Q: What chemical problem does this site pose?

A: The target, a Fur family transcriptional regulator from Aminiphilus, presents helices where hydrophobic side chains lie among charged ones, beside a polar strand and loops. A binder has to cover the greasy parts without burying charges or polar groups unpartnered. Both the structures and the outcomes described here are computed, not measured.

Q: The binder is a nanobody, and numbering runs sequentially along each chain, with no antibody scheme.

The target is: MTDDMVRERVEAYLQLLRERGCRLTEQRRIIIETLLENAEASVSVRDLAAKVHEKDASVGFATVYRTLLILEEMDILHQTNLGEGFSRFVLSEKGVHVHVRCRVCGAVTRLEQEDAKEKILEEWVAEKGFSLVPQSVQLAGICEECRRAGRREEDASPGPAFCDRAGPMRPFCRRRRFRGEFA

The starting design, our first reference, is: QVQLQESGGGLVQAGGSLRLSCAASGNTSGIRFWGWYRQAPGKERELVAGIDSLGYTYYADSVKGRFTISRDNAKNTVYLQMNSLKPEDTAVYYCAVIARRGGGRGSFDEYWGQGTQVTVSS

Modelled complex:
Amino acid sequence: MTDDMVRERVEAYLQLLRERGCRLTEQRRIIIETLLENAEASVSVRDLAAKVHEKDASVGFATVYRTLLILEEMDILHQTNLGEGFSRFVLSEKGVHVHVRCRVCGAVTRLEQEDAKEKILEEWVAEKGFSLVPQSVQLAGICEECRRAGRREEDASPGPAFCDRAGPMRPFCRRRRFRGEFA
Amino acid sequence: QVQLQESGGGLVQAGGSLRLSCAASGNTSGIRFWGWYRQAPGKERELVAGIDSLGYTYYADSVKGRFTISRDNAKNTVYLQMNSLKPEDTAVYYCAVIARRGGGRGSFDEYWGQGTQVTVSS
């Protein structure tokens, strides 16, 4: 993304904040600029807060987090979990965002956006009476590395705490079931 | 609109443990983040541990592996289990939440407890 494109998007988002009656501050501008400059489709709150702090040491974690929550309520961001054991915020860009996670090793690959494939997904779920939520498409599979090595889900899965039936107390989905017992 | 009551602070010898509690009351349904912060004399307040409404946690590097945050939704209470305490952990510990301002979208406020003293003697 070019510097001009980033600058233009920053101003658009600041205008949306203004229209919602949110107070515009230099801190919020810095947070939004930093978010867009690190323009992969998702960001962890911890990493973003650290990068913002490098630019302005007066900006604390809570200020960053509150700004992200406001953007989420404006449908600019979406809070998600890619199976990493922590939350991310993903930009609500136009189009369908698809990730594929290996159930054996946990590797995540983002599929390239293609209009024809996105339309197929939208139409397919619509046949069943659903409207696709384009930010929430996550597929599961077994990656080539794990297939080639003969690894299976039951052989490599570290334990039942890995996001299975997770509630708020299951934020530790990345915790191993038991050190040593299954390794 | 959210009131927070901390408890569990005190004096403990190095290597010891304490468990802090923070009970939330009032309009608690809008809370999106629970945090434990600390402020040592002459230092700025820092986030020590946090847990979000999805249950995902954060820890400062200085306490990672020693402190554990947890939440009891039925009691609207968060806990900070502090193990292997060091003299540099001495501080006033504050519970704080980030919660939706009532009646509308797009606004979040912070609500703070009064603080509880933790003193770790060498």

What happens with F33R in CDR1 and G106K in CDR3?

A: The variant is expected to be a much weaker binder. In the reference, F33 lies against the target's F61 and Y65, and the backbone of G106 hydrogen-bonds to the target's E73. The variant has no reliable placement. A charge probably suits that aromatic patch poorly, but either edit could be responsible.

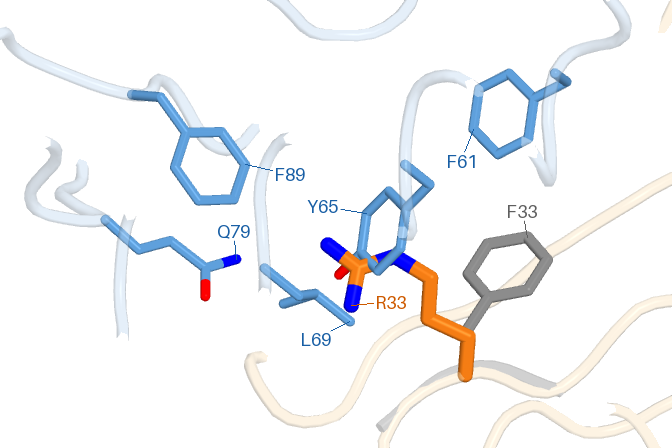
F33R laid onto the reference pose near target F61, Y65 and L69, with the old side chain gray, the new one orange and target residues blue. The close-ups each come from a single predicted structure, whose polar contacts are dashed; the description keeps to bonds found in a majority of the models.

Q: What about R32K in CDR1 with D52F in CDR2?

A: This pair is predicted to be strongly deleterious. R32 touches the target's L69, forms a salt bridge with E72 and hydrogen-bonds to Q79, while D52 hydrogen-bonds to the target's S87. The new binding mode is uncertain, but lysine offers fewer hydrogen-bonding directions than arginine, and a phenyl ring cannot replace the bond to S87.

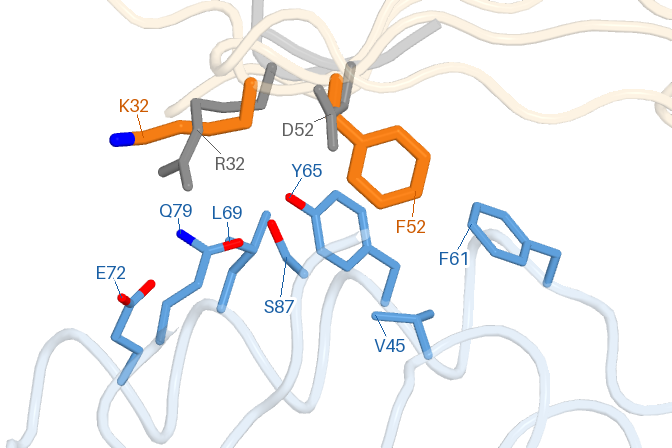
R32K and D52F, with target L69, E72, Q79 and S87.

Q: And I98V with D109S, both in CDR3?

A: A weaker binder is expected. I98 rests against the target's A62, Y65 and R66, and the shorter valine no longer reaches Y65. Position 109 only grazes R66 with either side chain. The lost packing is a plausible cause, and it comes despite a new hydrogen bond from the binder's D52 to Q79.

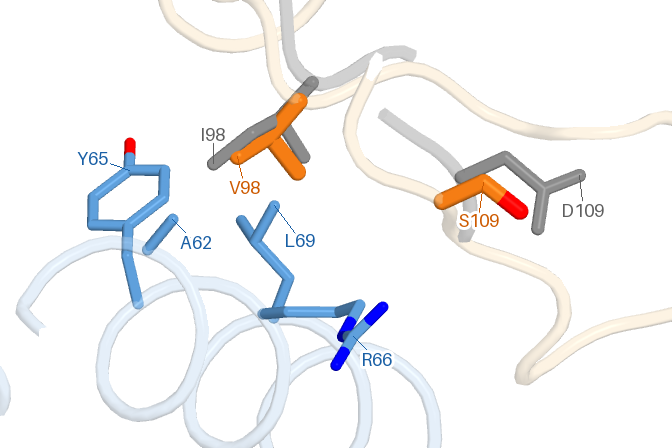
I98V and D109S, with target A62, Y65 and R66.

Q: How do L54N in CDR2 and E110D in CDR3 fare?

A: They are predicted to be neutral, so the reference stays. L54 only skims the target's Q79 and S87, whereas asparagine hydrogen-bonds to Q79. Position 110 trades packing against the target's A62 and R66 for a salt bridge with R66. The binder also repositions, and the gains and losses may cancel.

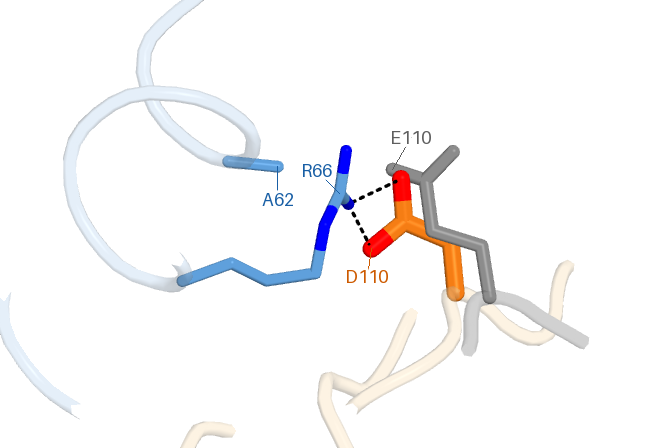
E110D beside target A62 and R66.

Q: What follows from Y56H in CDR2 and E110W in CDR3?

A: The combination is predicted to be deleterious. Y56 covers the target's N81, G85 and F86 and hydrogen-bonds to N81. Histidine stays on that loop but bonds to S87 instead. Tryptophan at 110 keeps A62 and exchanges R66 for the target's M169. The binder moves, gaining hydrogen bonds elsewhere while its I98 leaves A62 and Y65. Those bonds apparently do not make up for the lost packing.

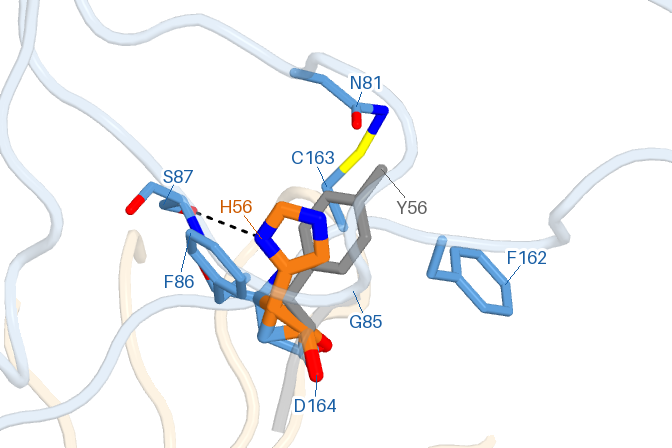
Y56H, with the old binder laid onto the new pose, near target N81, G85, F86 and S87.

Q: What does the trial of D52K in CDR2 and R105Y in CDR3 give?

A: It is expected to give a far weaker binder. D52 had its bond to the target's S87, and R105 lay along the target's E73, hydrogen-bonding to its backbone. No dependable pose emerges. Lysine may be too long for the space by S87, and tyrosine removes a positive charge beside an acid.

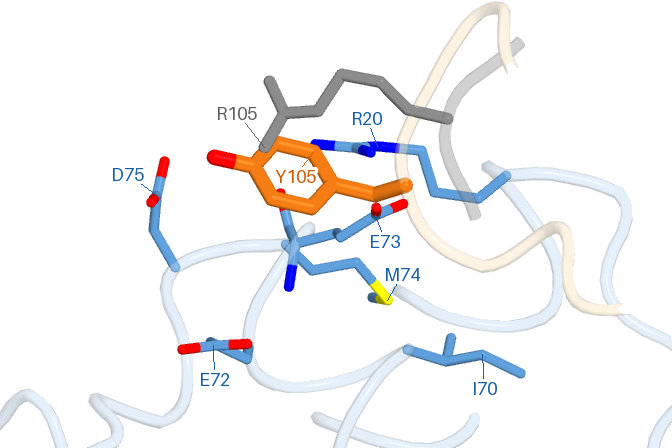
R105Y laid onto the reference pose near target E72, E73 and M74.

Q: What about the CDR2 neighbors G55Y and Y56R?

A: These are predicted to be deleterious. G55 has no consistent partner on the target, while Y56 covers the loop around N81. The variant's placement is unclear. Replacing glycine could strain the CDR2 turn, and arginine may fit the target's loop less well than a ring does.

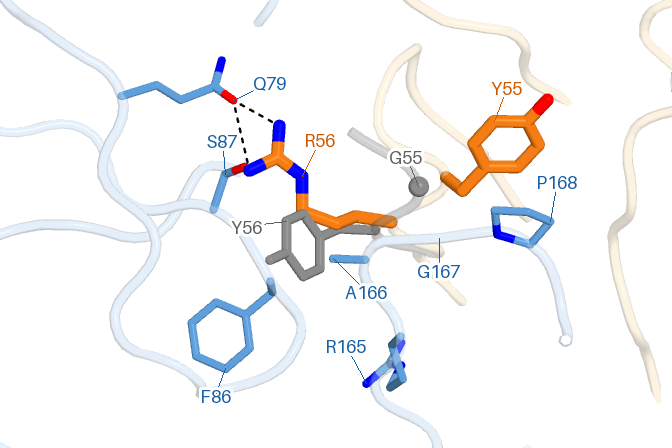
G55Y and Y56R, with target Q79, F86 and S87.

Q: And G55P with Y56F at the same positions?

A: The variant is expected to be a weaker binder, and its pose is unresolved. Phenylalanine keeps the ring but lacks the hydroxyl available for bonding to the target's N81, while proline restricts a backbone that glycine left flexible. The two effects cannot be separated.

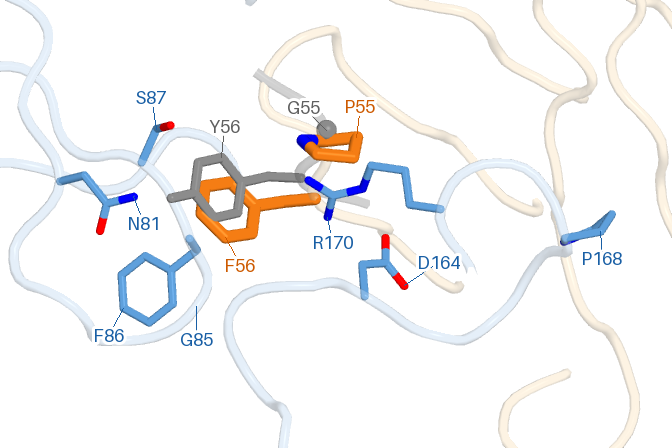
G55P and Y56F, with target N81, G85, F86 and S87.

Q: How about L54E in CDR2 with F108R in CDR3?

A: The prediction is deleterious. L54 is peripheral, but F108 nestles among the target's R66, L69, I70 and E73. Arginine would put a charge against hydrophobic residues and near another arginine. That is a reasonable suspect, though no trustworthy pose supports it and L54E may contribute.

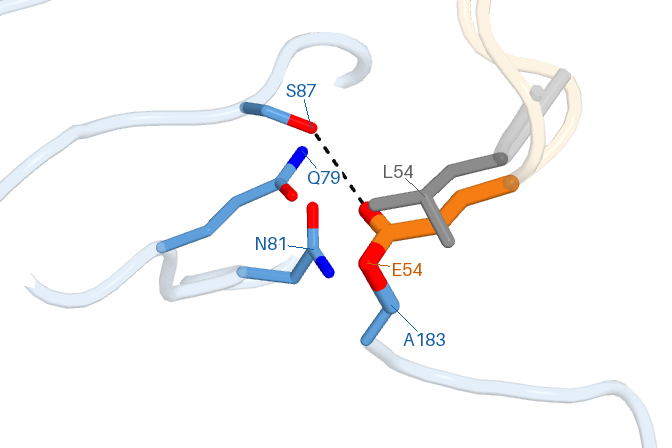
L54E near target Q79, N81 and S87.

Q: What comes of Y59D in CDR2 and R100N in CDR3?

A: Together they are predicted to be neutral and are not kept. Position 59 only brushes the target's R46, before and after. The salt bridge from R100 to the target's E73 becomes a hydrogen bond from asparagine, suggesting that an uncharged donor can serve there.

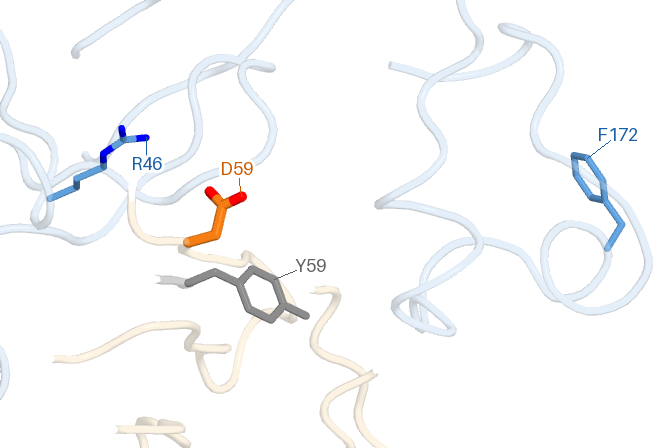
Y59D near target R46 and F172.

Q: And R32I in CDR1 with Y56L in CDR2?

A: A much weaker binder is expected, with no settled pose. Isoleucine cannot reproduce the bonds from R32 to the target's E72 and Q79, and leucine lacks both the flat ring and the hydroxyl that Y56 presents around N81. Hydrophobic bulk alone seems insufficient at one or both positions.

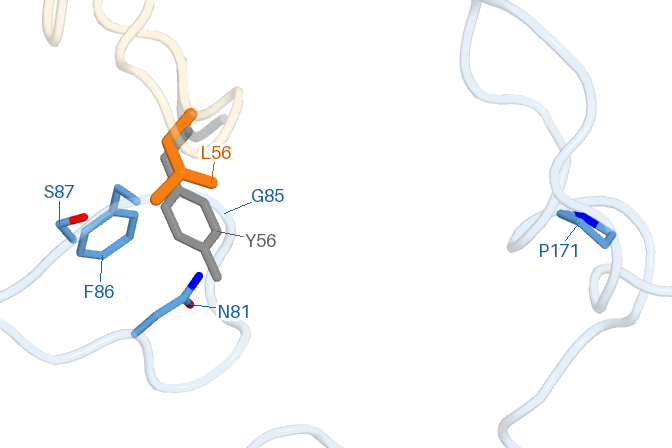
Y56L near target N81, G85, F86 and S87.

Q: What does S29A in CDR1 do by itself?

A: It is predicted to be neutral, and the reference is unchanged. Neither serine nor alanine makes lasting contact with the target. The binder's D52 picks up a hydrogen bond to Q79, without evident benefit.

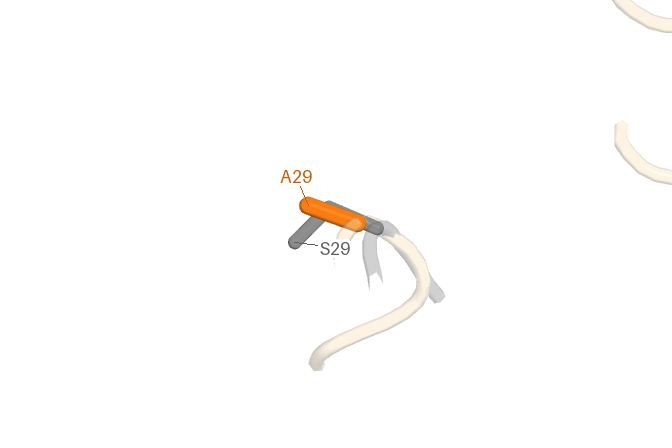
S29A, with no target residue close enough to be drawn.

Q: What about I98L and R105Y, both in CDR3?

A: They are predicted to be highly deleterious, and the binder cannot be placed with confidence. Leucine branches differently from isoleucine and may fit poorly against the target's A62, Y65 and R66. Tyrosine again displaces the arginine beside E73. Both pairs containing R105Y fare very poorly, which casts suspicion on it without isolating it.

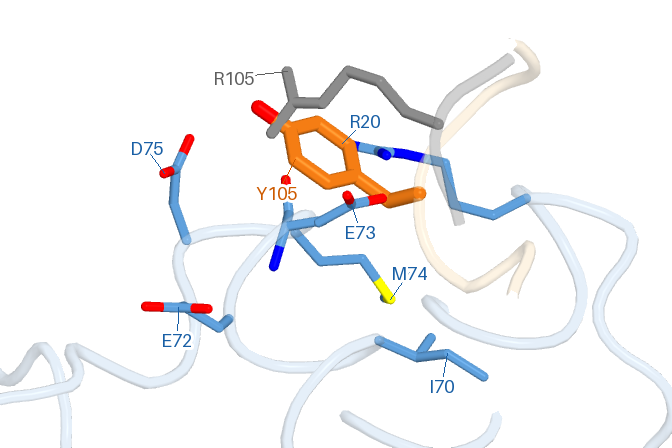
R105Y laid onto the reference pose near target I70, E72, E73 and M74.

Q: How do S53E in CDR2 and G106F in CDR3 fare?

A: The variant is expected to be a stronger binder and becomes the reference. Position 53 makes no regular contact with either side chain. Where G106 offered a backbone hydrogen bond to E73, phenylalanine lies against the target's R20, C22, I70, E73 and M74. The binder adjusts its position, R105 forms a salt bridge with E73, and D52 bonds to Q79. Covering this partly hydrophobic patch is the likeliest explanation, although S53E could also help.

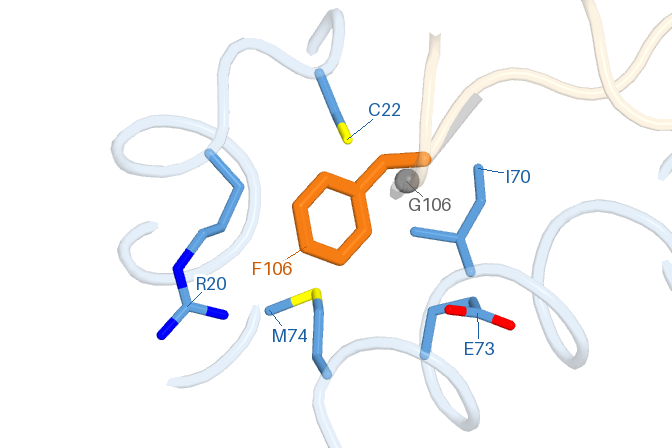
G106F among target R20, C22, I70, E73 and M74.

Q: On that reference, what do L54R and Y58E in CDR2 do?

A: They are predicted to be beneficial, and both carry forward. L54 scarcely reached the target's Q79, but arginine lies along it and hydrogen-bonds to it. Y58 leaned on the target's R46, whereas glutamate only grazes V45, R46, F86 and S87. The binder's F108 also gains a backbone hydrogen bond to R66. Asparagine at 54 bonded to Q79 in a neutral trial, so arginine's extra packing may matter, but neither edit is tested alone.

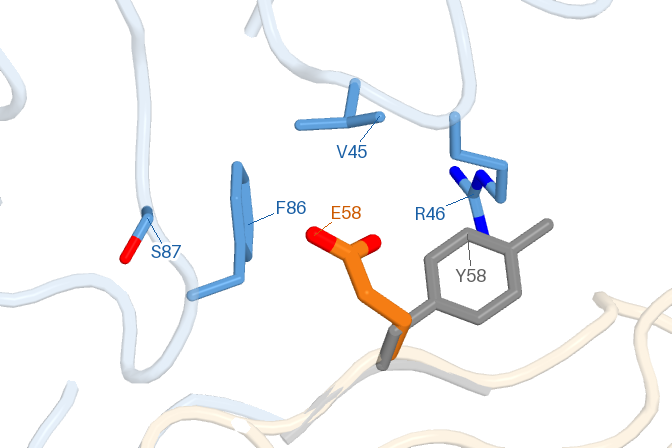
Y58E, with the old binder laid onto the new pose, near target V45, R46, F86 and S87.

Q: And D52N in CDR2, added to those?

A: The result is expected to be a stronger binder and becomes the reference. D52 hydrogen-bonds to the target's Q79 and S87, and asparagine keeps both partners while adding Y65. An unfavorable approach between the binder's K64 and the target's R46 also disappears. An amide of similar size can donate as well as accept hydrogen bonds, and probably costs less to bury than a carboxylate.

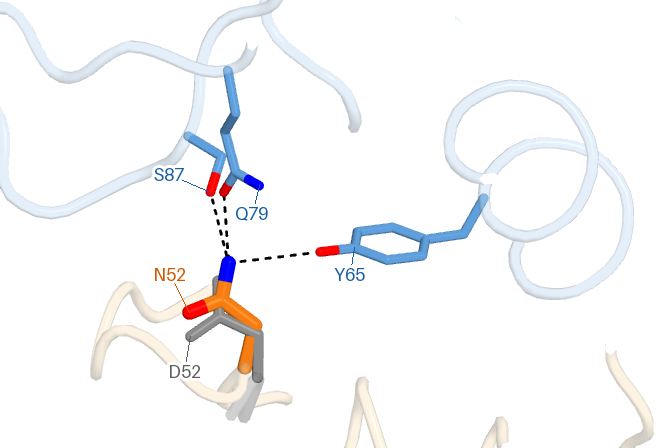
D52N among target Y65, Q79 and S87.

Q: Which design is best overall?

A: The one combining D52N, S53E, L54R, Y58E and G106F. It is expected to be a much stronger binder than the start, though its modelled interface is only moderately confident.

Its sequence is: QVQLQESGGGLVQAGGSLRLSCAASGNTSGIRFWGWYRQAPGKERELVAGINERGYTEYADSVKGRFTISRDNAKNTVYLQMNSLKPEDTAVYYCAVIARRGGGRFSFDEYWGQGTQVTVSS

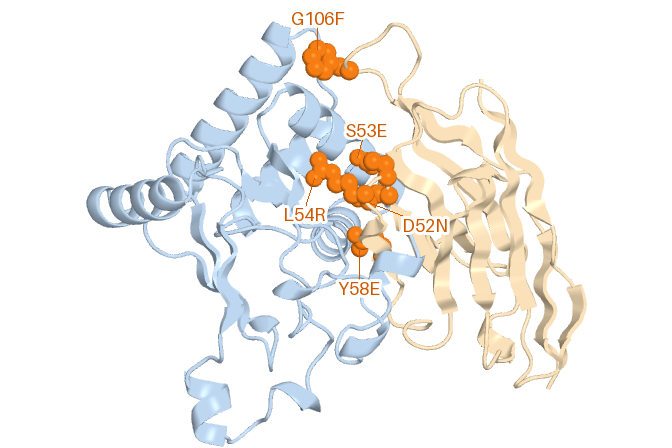
The whole final complex, with the target pale blue, the binder pale orange and side chains that differ from the start as orange spheres.

Q: What does this target want from a binder?

A: The predictions favor hydrophobic coverage of its helices. The binder's F33 and framework L47 meet the target's F61, with F33 also reaching Y65. I98 fits against A62, Y65 and R66, F108 against R66, L69 and I70, and F106 against C22, E73 and M74.

Around that core, they favor complementary charges. In the final model, the binder's R32 and R54 pair with the target's E72, R100 with E73, D61 with R46, and E110 with R66. Near the strand and loops, they favor a small amide at binder position 52, bonding to Y65, Q79 and S87, and tyrosine at 56 to cover Q79, N81, F86 and S87.

The changes to avoid are charges at binder positions 33 and 108, long or bulky residues at 52, tyrosine at 105, and replacements for R32, G55, Y56 or I98. These warnings all come from paired edits, so each is tentative. Only D52N has a predicted benefit shown on its own.